Side-chain swaps in a minibinder against a putative bacterial aldolase

The target is a putative 4-hydroxy-4-methyl-2-oxoglutarate aldolase from bacteria, with the sequence: MDDFDSKIRPILEKLSTTNIADALDALSLKGATYGIRPVWPTMDKVVGRAVTIKMTAAGLTGSKHHLGIKAIDAAGSGDVIVVDNGGRIDTSCWGGILANGAKLKGISGVVIDGACRDVDDCIEADFPVYARGSVVATARGRIMEEATNVMVQFGGVQVRPGDVIVGDKSGVVVIPQEKLQDVIKKAQELYKKEEDMIAEIRKGRSMIDIDNEFNYEKMLKK

The starting design is a minibinder of 64 residues: GIRDRLERFIRVNGRSLVENGTEAARQRFIEKLFYIFRYYEGHPPSEEEKRAIAALLERVLRSM

The site on the target combines helical residues (K103, V119, D120, I123, E124 and A125) with loop residues (P41, M43, D44 and D126). It is an acidic surface, with nonpolar side chains set among the carboxylates, and the binder faces it with its first and second helices. None of these binders has been made or assayed, so all structures and outcomes are computed predictions. Each mutant is built from, and compared with, the best design so far, called the reference. At first this is the starting design.

1. With F9→N in the binder's first helix, predicted binding is far weaker. In the reference, the phenyl ring lies against target E124 and D126, whereas the mutant cannot be placed on the target with confidence. Even acidic residues offer nonpolar surface through their methylene groups, and a short, polar amide is probably a poor cover for it. F9 stays.

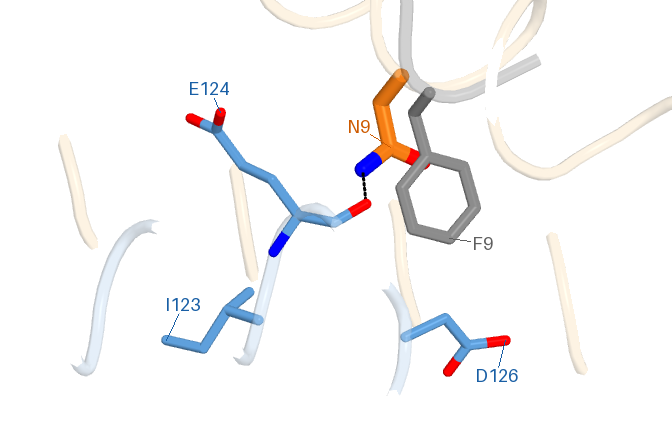
The F9→N swap beside target I123, E124 and D126, with the old side chain in gray, the new one in orange and the target's residues in blue. Throughout, dashed lines are the polar contacts of just the one model drawn; only those that persist from model to model count as bonds in the text.

2. The mutant K32→R, in the second helix, scores below the reference. The lysine rests against target M43 and D126 and forms salt bridges with D44 and D126. Arginine keeps the positive charge, yet no reliable binding geometry emerges. Charge alone therefore seems insufficient, perhaps because the longer side chain and its flat guanidinium group fit less well between the aspartates. The swap is dropped.

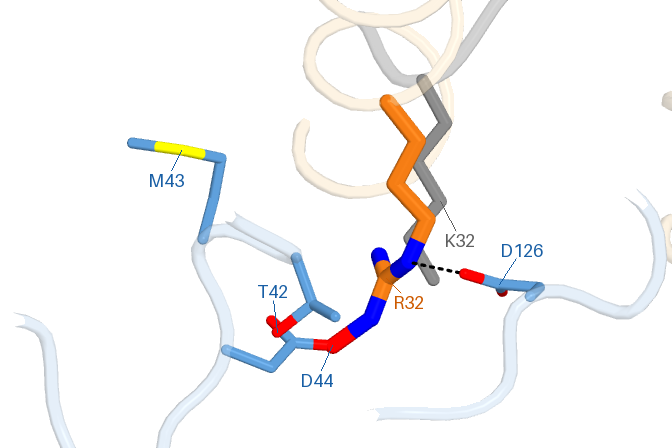
K32→R, with target T42, M43, D44 and D126.

3. K32→A has a large negative predicted effect. A methyl group can neither pair with target D44 and D126 nor supply the long aliphatic stem that lysine lays against M43. The mutant's position on the target is uncertain, and since charge and length disappear together, their contributions cannot be separated. The reference keeps K32.

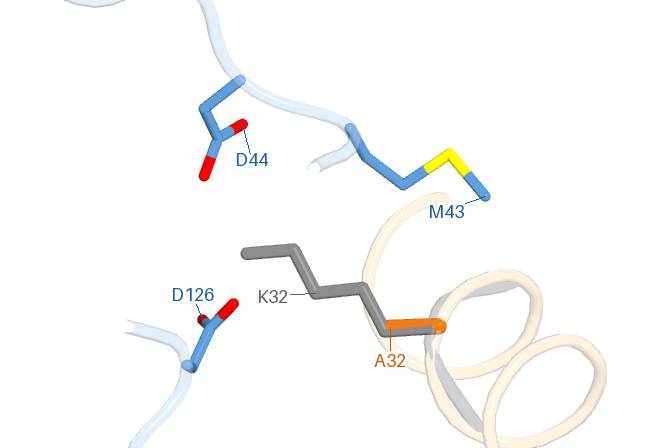
K32→A, overlaid on the reference's pose, with target M43, D44 and D126.

4. After F9→L, predicted binding is essentially unchanged. Leucine still meets target E124 but gives up the ring's contact with D126. Nearby, binder V12 settles against target A125, while binder N13 leaves D126 and moves its hydrogen bond from the backbone of E124 to that of A125. Binder Y35 trades contact with target W40 for a hydrogen bond to the backbone of P41. Gains and losses appear to balance, which suggests that position 9 can manage without a ring if it remains hydrophobic. The reference is retained.

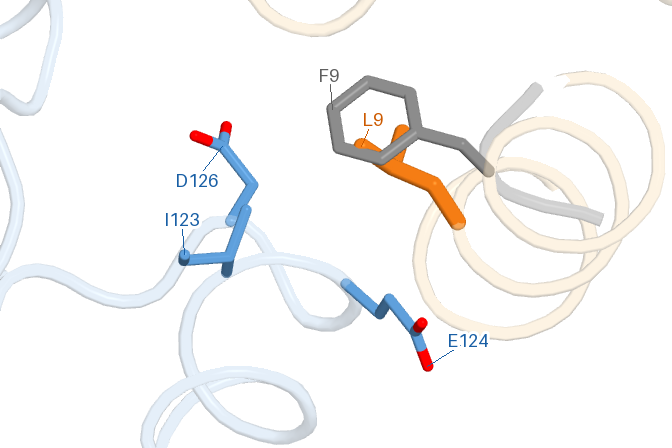
F9→L, shown with target I123, E124 and D126.

5. The modelled interface deteriorates sharply with N13→K. The asparagine, in the first helix, hydrogen-bonds to the backbone of target E124 and touches D126; the lysine mutant has no dependable bound arrangement. Adding a cation near an acidic surface might seem attractive, but a backbone hydrogen bond demands a particular distance and direction, which the longer side chain probably cannot meet here. N13 is kept.

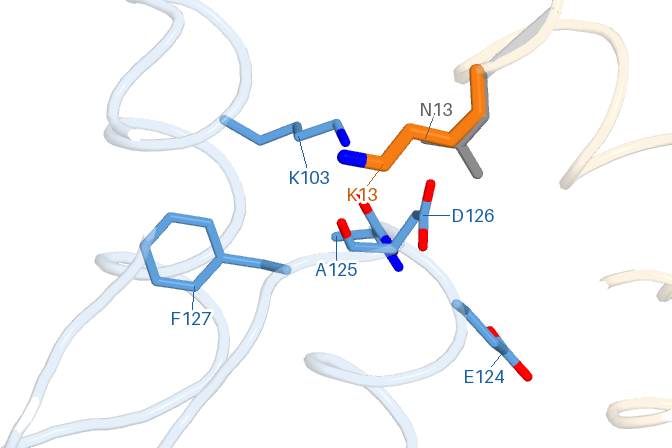
N13→K, superimposed on the reference's pose, with target K103, E124, A125, D126 and F127.

6. E19→D scores about level with the reference. This first-helix position makes no persistent contact with the target as either glutamate or aspartate. The swap preserves the charge and removes one methylene group, apparently leaving the interface indifferent. It is not carried forward.

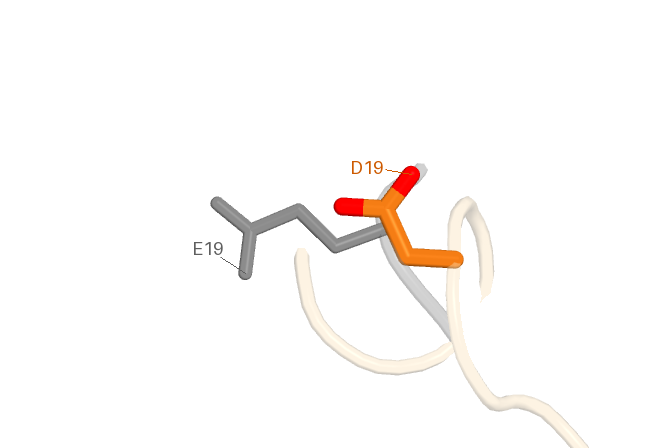
E19→D, with no target residue near enough to be drawn.

7. For V12→M, the predicted effect is neutral. The valine, on the first helix, only grazes target E124. Methionine extends toward N100 and A125 as well, but all of these approaches remain glancing. Extra reach seems to be worth little unless the side chain settles closely against something, and V12 remains.

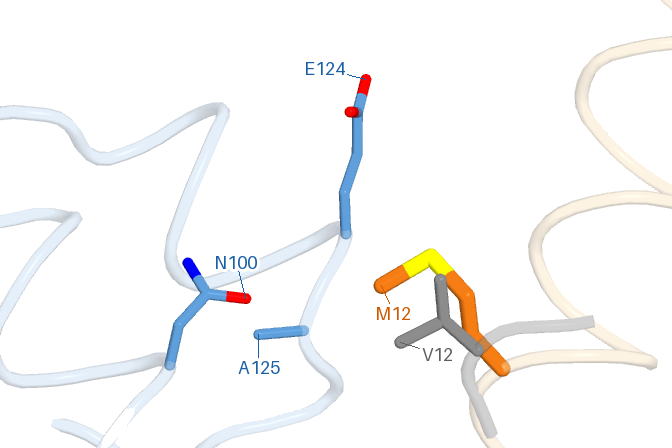
V12→M, near target N100, E124 and A125.

8. E31→P leaves predicted binding about the same. The glutamate brushes target M43, while proline has no lasting contact; elsewhere, binder Y40 comes to lie against target E124. Proline lacks a backbone amide hydrogen and usually strains a helix, and the contacts do not explain why the second helix tolerates it in the model. The swap is not adopted.

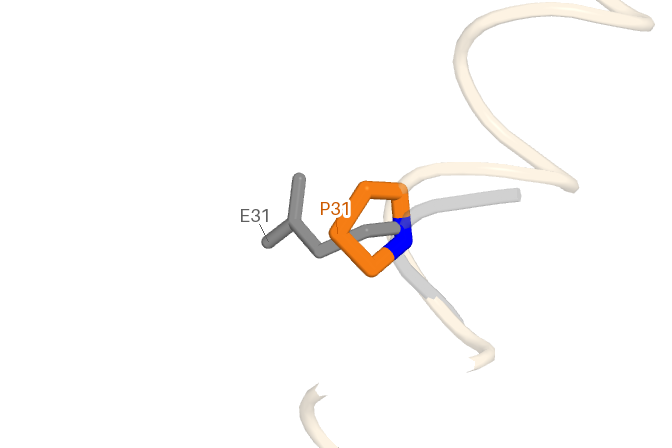
E31→P, with no target residue within drawing range.

9. The K32→Y mutant scores far below the reference, and its placement on the target is unresolved. Tyrosine has ample surface to offer target M43, but its neutral hydroxyl cannot reproduce lysine's salt bridges to D44 and D126. Bulk thus appears to be no substitute for a flexible, charged side chain. K32 stays in place.

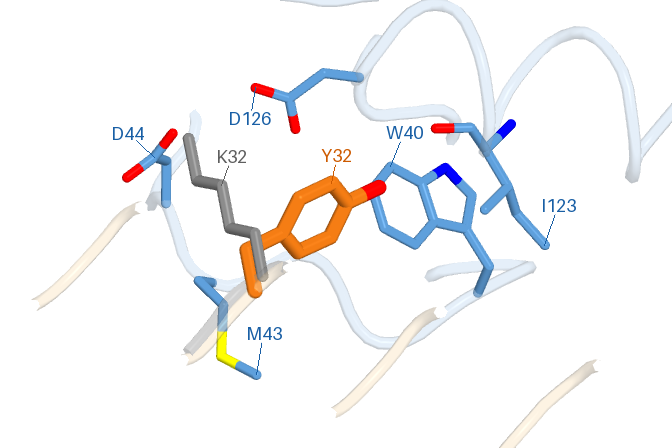
K32→Y, laid over the reference's pose, with target W40, M43, D44, I123 and D126.

10. Predicted binding is greatly reduced by K32→T, which also yields no trustworthy complex. Threonine is short, uncharged and, being β-branched, less comfortable in a helix. All the neutral replacements tried here carry a large penalty and arginine a smaller one, which suggests that target D44 and D126 call for a positive charge, best delivered with lysine's shape. The reference stands.

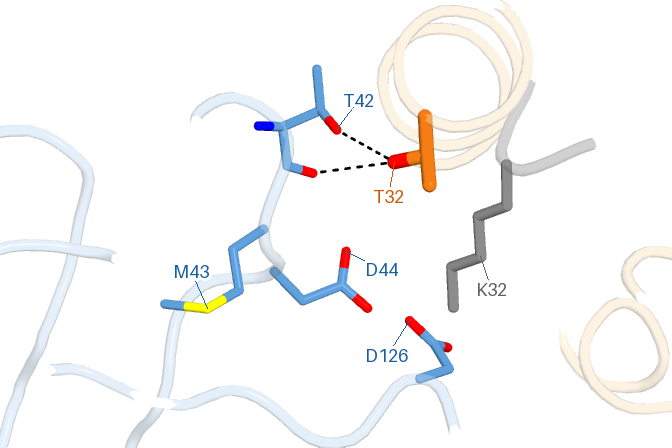
K32→T, alongside target T42, M43, D44 and D126.

11. R5→K makes no appreciable difference to predicted binding. Lysine preserves the salt bridge from the first helix to target E124, and binder Y40 gains contact with that same glutamate. In contrast to position 32, this position seems to accept either cation. R5 is retained.

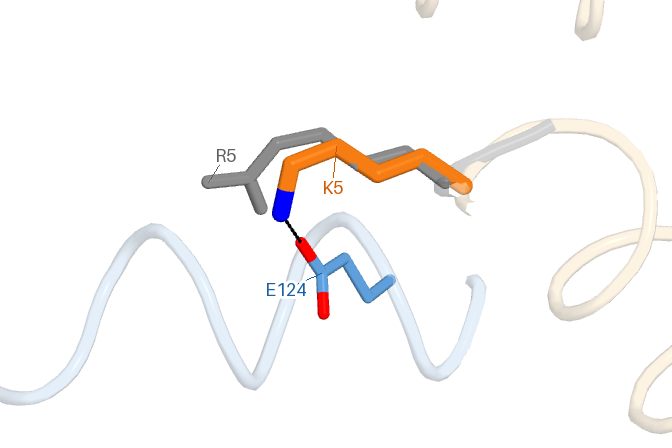
R5→K, with target E124.

12. With R8→N, the modelled interface neither improves nor deteriorates. The arginine, also in the first helix, only skims target E124, and asparagine makes no sustained contact. In this reference, a charge so loosely engaged apparently contributes little. The swap is set aside.

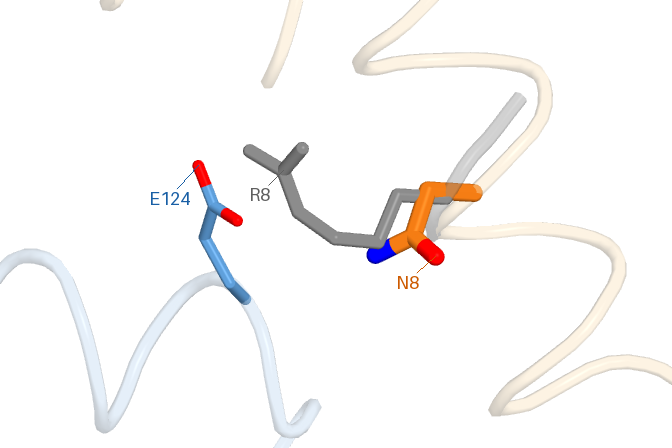
R8→N, shown with target E124.

13. Predicted binding is stronger with F9→M. Methionine covers target E124 and D126 as the ring does, and its neighbours on the first helix gain close contacts: binder R5 and R8 with target E124, and binder V12 with A125. In exchange, binder N13 loses its contact with D126, Y35 its contact with W40, and Y39 its hydrogen bond to D120. A flexible hydrophobic side chain may let the first helix seat more closely, outweighing those losses. This mutant becomes the reference.

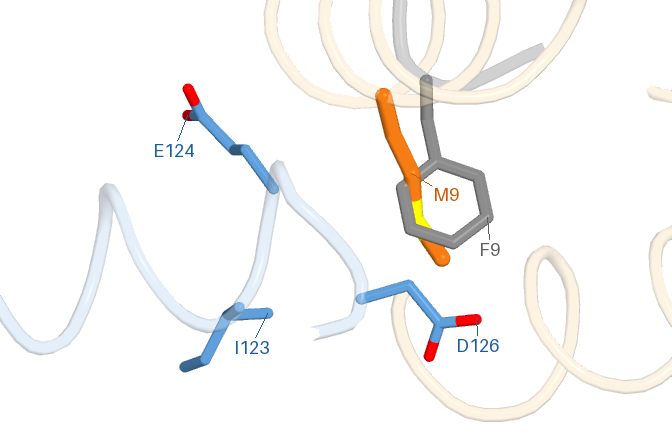
F9→M, next to target I123, E124 and D126.

14. Adding Y35→A to the M9 reference improves the modelled interface. In that reference the tyrosine, on the second helix, hydrogen-bonds to the backbone of target P41 and leans on P41 and M43. Alanine keeps only the contact with M43, so the contacts alone do not explain the gain. One possibility is that the bulky ring hinders the helix's approach to the target loop, while a methyl group fits easily. The mutant carrying M9 and A35 is the new reference.

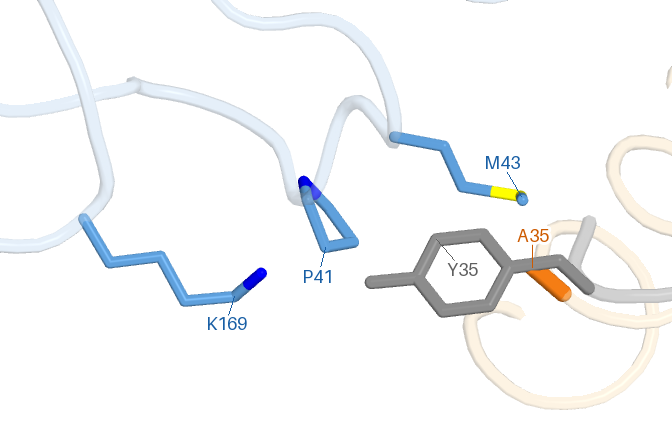
Y35→A, with target P41, M43 and K169.

15. M9→F, which restores phenylalanine in the presence of A35, scores above the reference. Both side chains lie against target E124 and D126. Binder R5 loses its contact and salt bridge with E124, and binder I36 no longer meets target W40, changes that do not account for an improvement. Methionine is favored alongside Y35 and phenylalanine alongside A35, so the two positions appear coupled, perhaps through the way the helices sit on the target. The swap is kept.

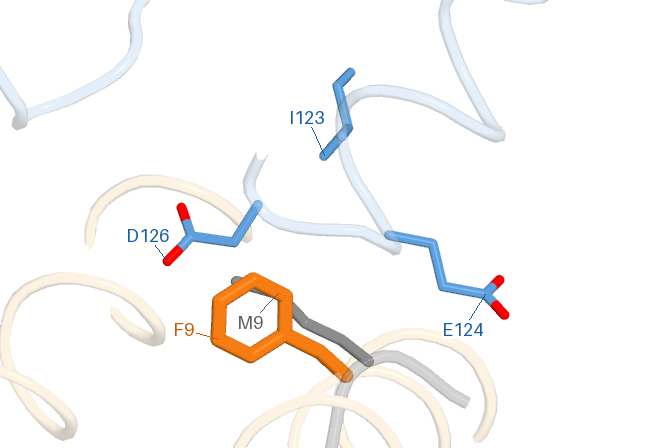
M9→F, beside target I123, E124 and D126.

The best design of the series is this last mutant: GIRDRLERFIRVNGRSLVENGTEAARQRFIEKLFAIFRYYEGHPPSEEEKRAIAALLERVLRSM

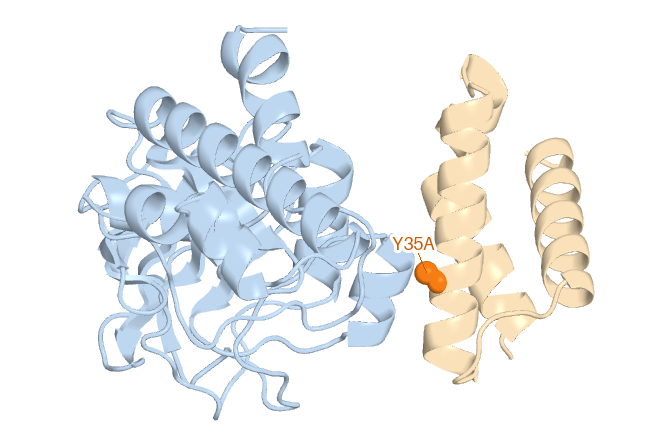
The whole final complex, with the target in pale blue, the binder in pale orange and the side chain that differs from the start, A35, as orange spheres.

This design scores far above the starting one, and its interface is predicted with confidence. Because the swaps at position 9 cancel, Y35→A alone accounts for the difference. Several unchanged binder residues nonetheless have different partners from those at the start. R5 now pairs with target D120 and R8 with E124, while R28 forms a salt bridge with D44 and a hydrogen bond to the backbone of M43. Binder I36, Y39 and Y40 gather around target I123, with Y39 also touching P41 and Y40 hydrogen-bonding to D120.

For this target, the predictions favor an interface carried by binder positions 32, 13 and 9. Position 32 calls for lysine, with its stem against target M43 and its charge shared by D44 and D126. Position 13 is well served by asparagine, bonded to the backbone of target E124. Position 9 needs a sizeable hydrophobic side chain over target E124 and D126, and phenylalanine is preferred to methionine once position 35 holds a small alanine facing target M43. The predictions disfavor replacing K32, even with arginine, as well as a short polar residue at 9, lysine at 13 and the bulk of tyrosine at 35. The swaps tried at binder positions 5, 8, 12, 19 and 31 are neutral in the starting design, but that tolerance may not carry over to the final one, where R8 and E31 engage the target more closely.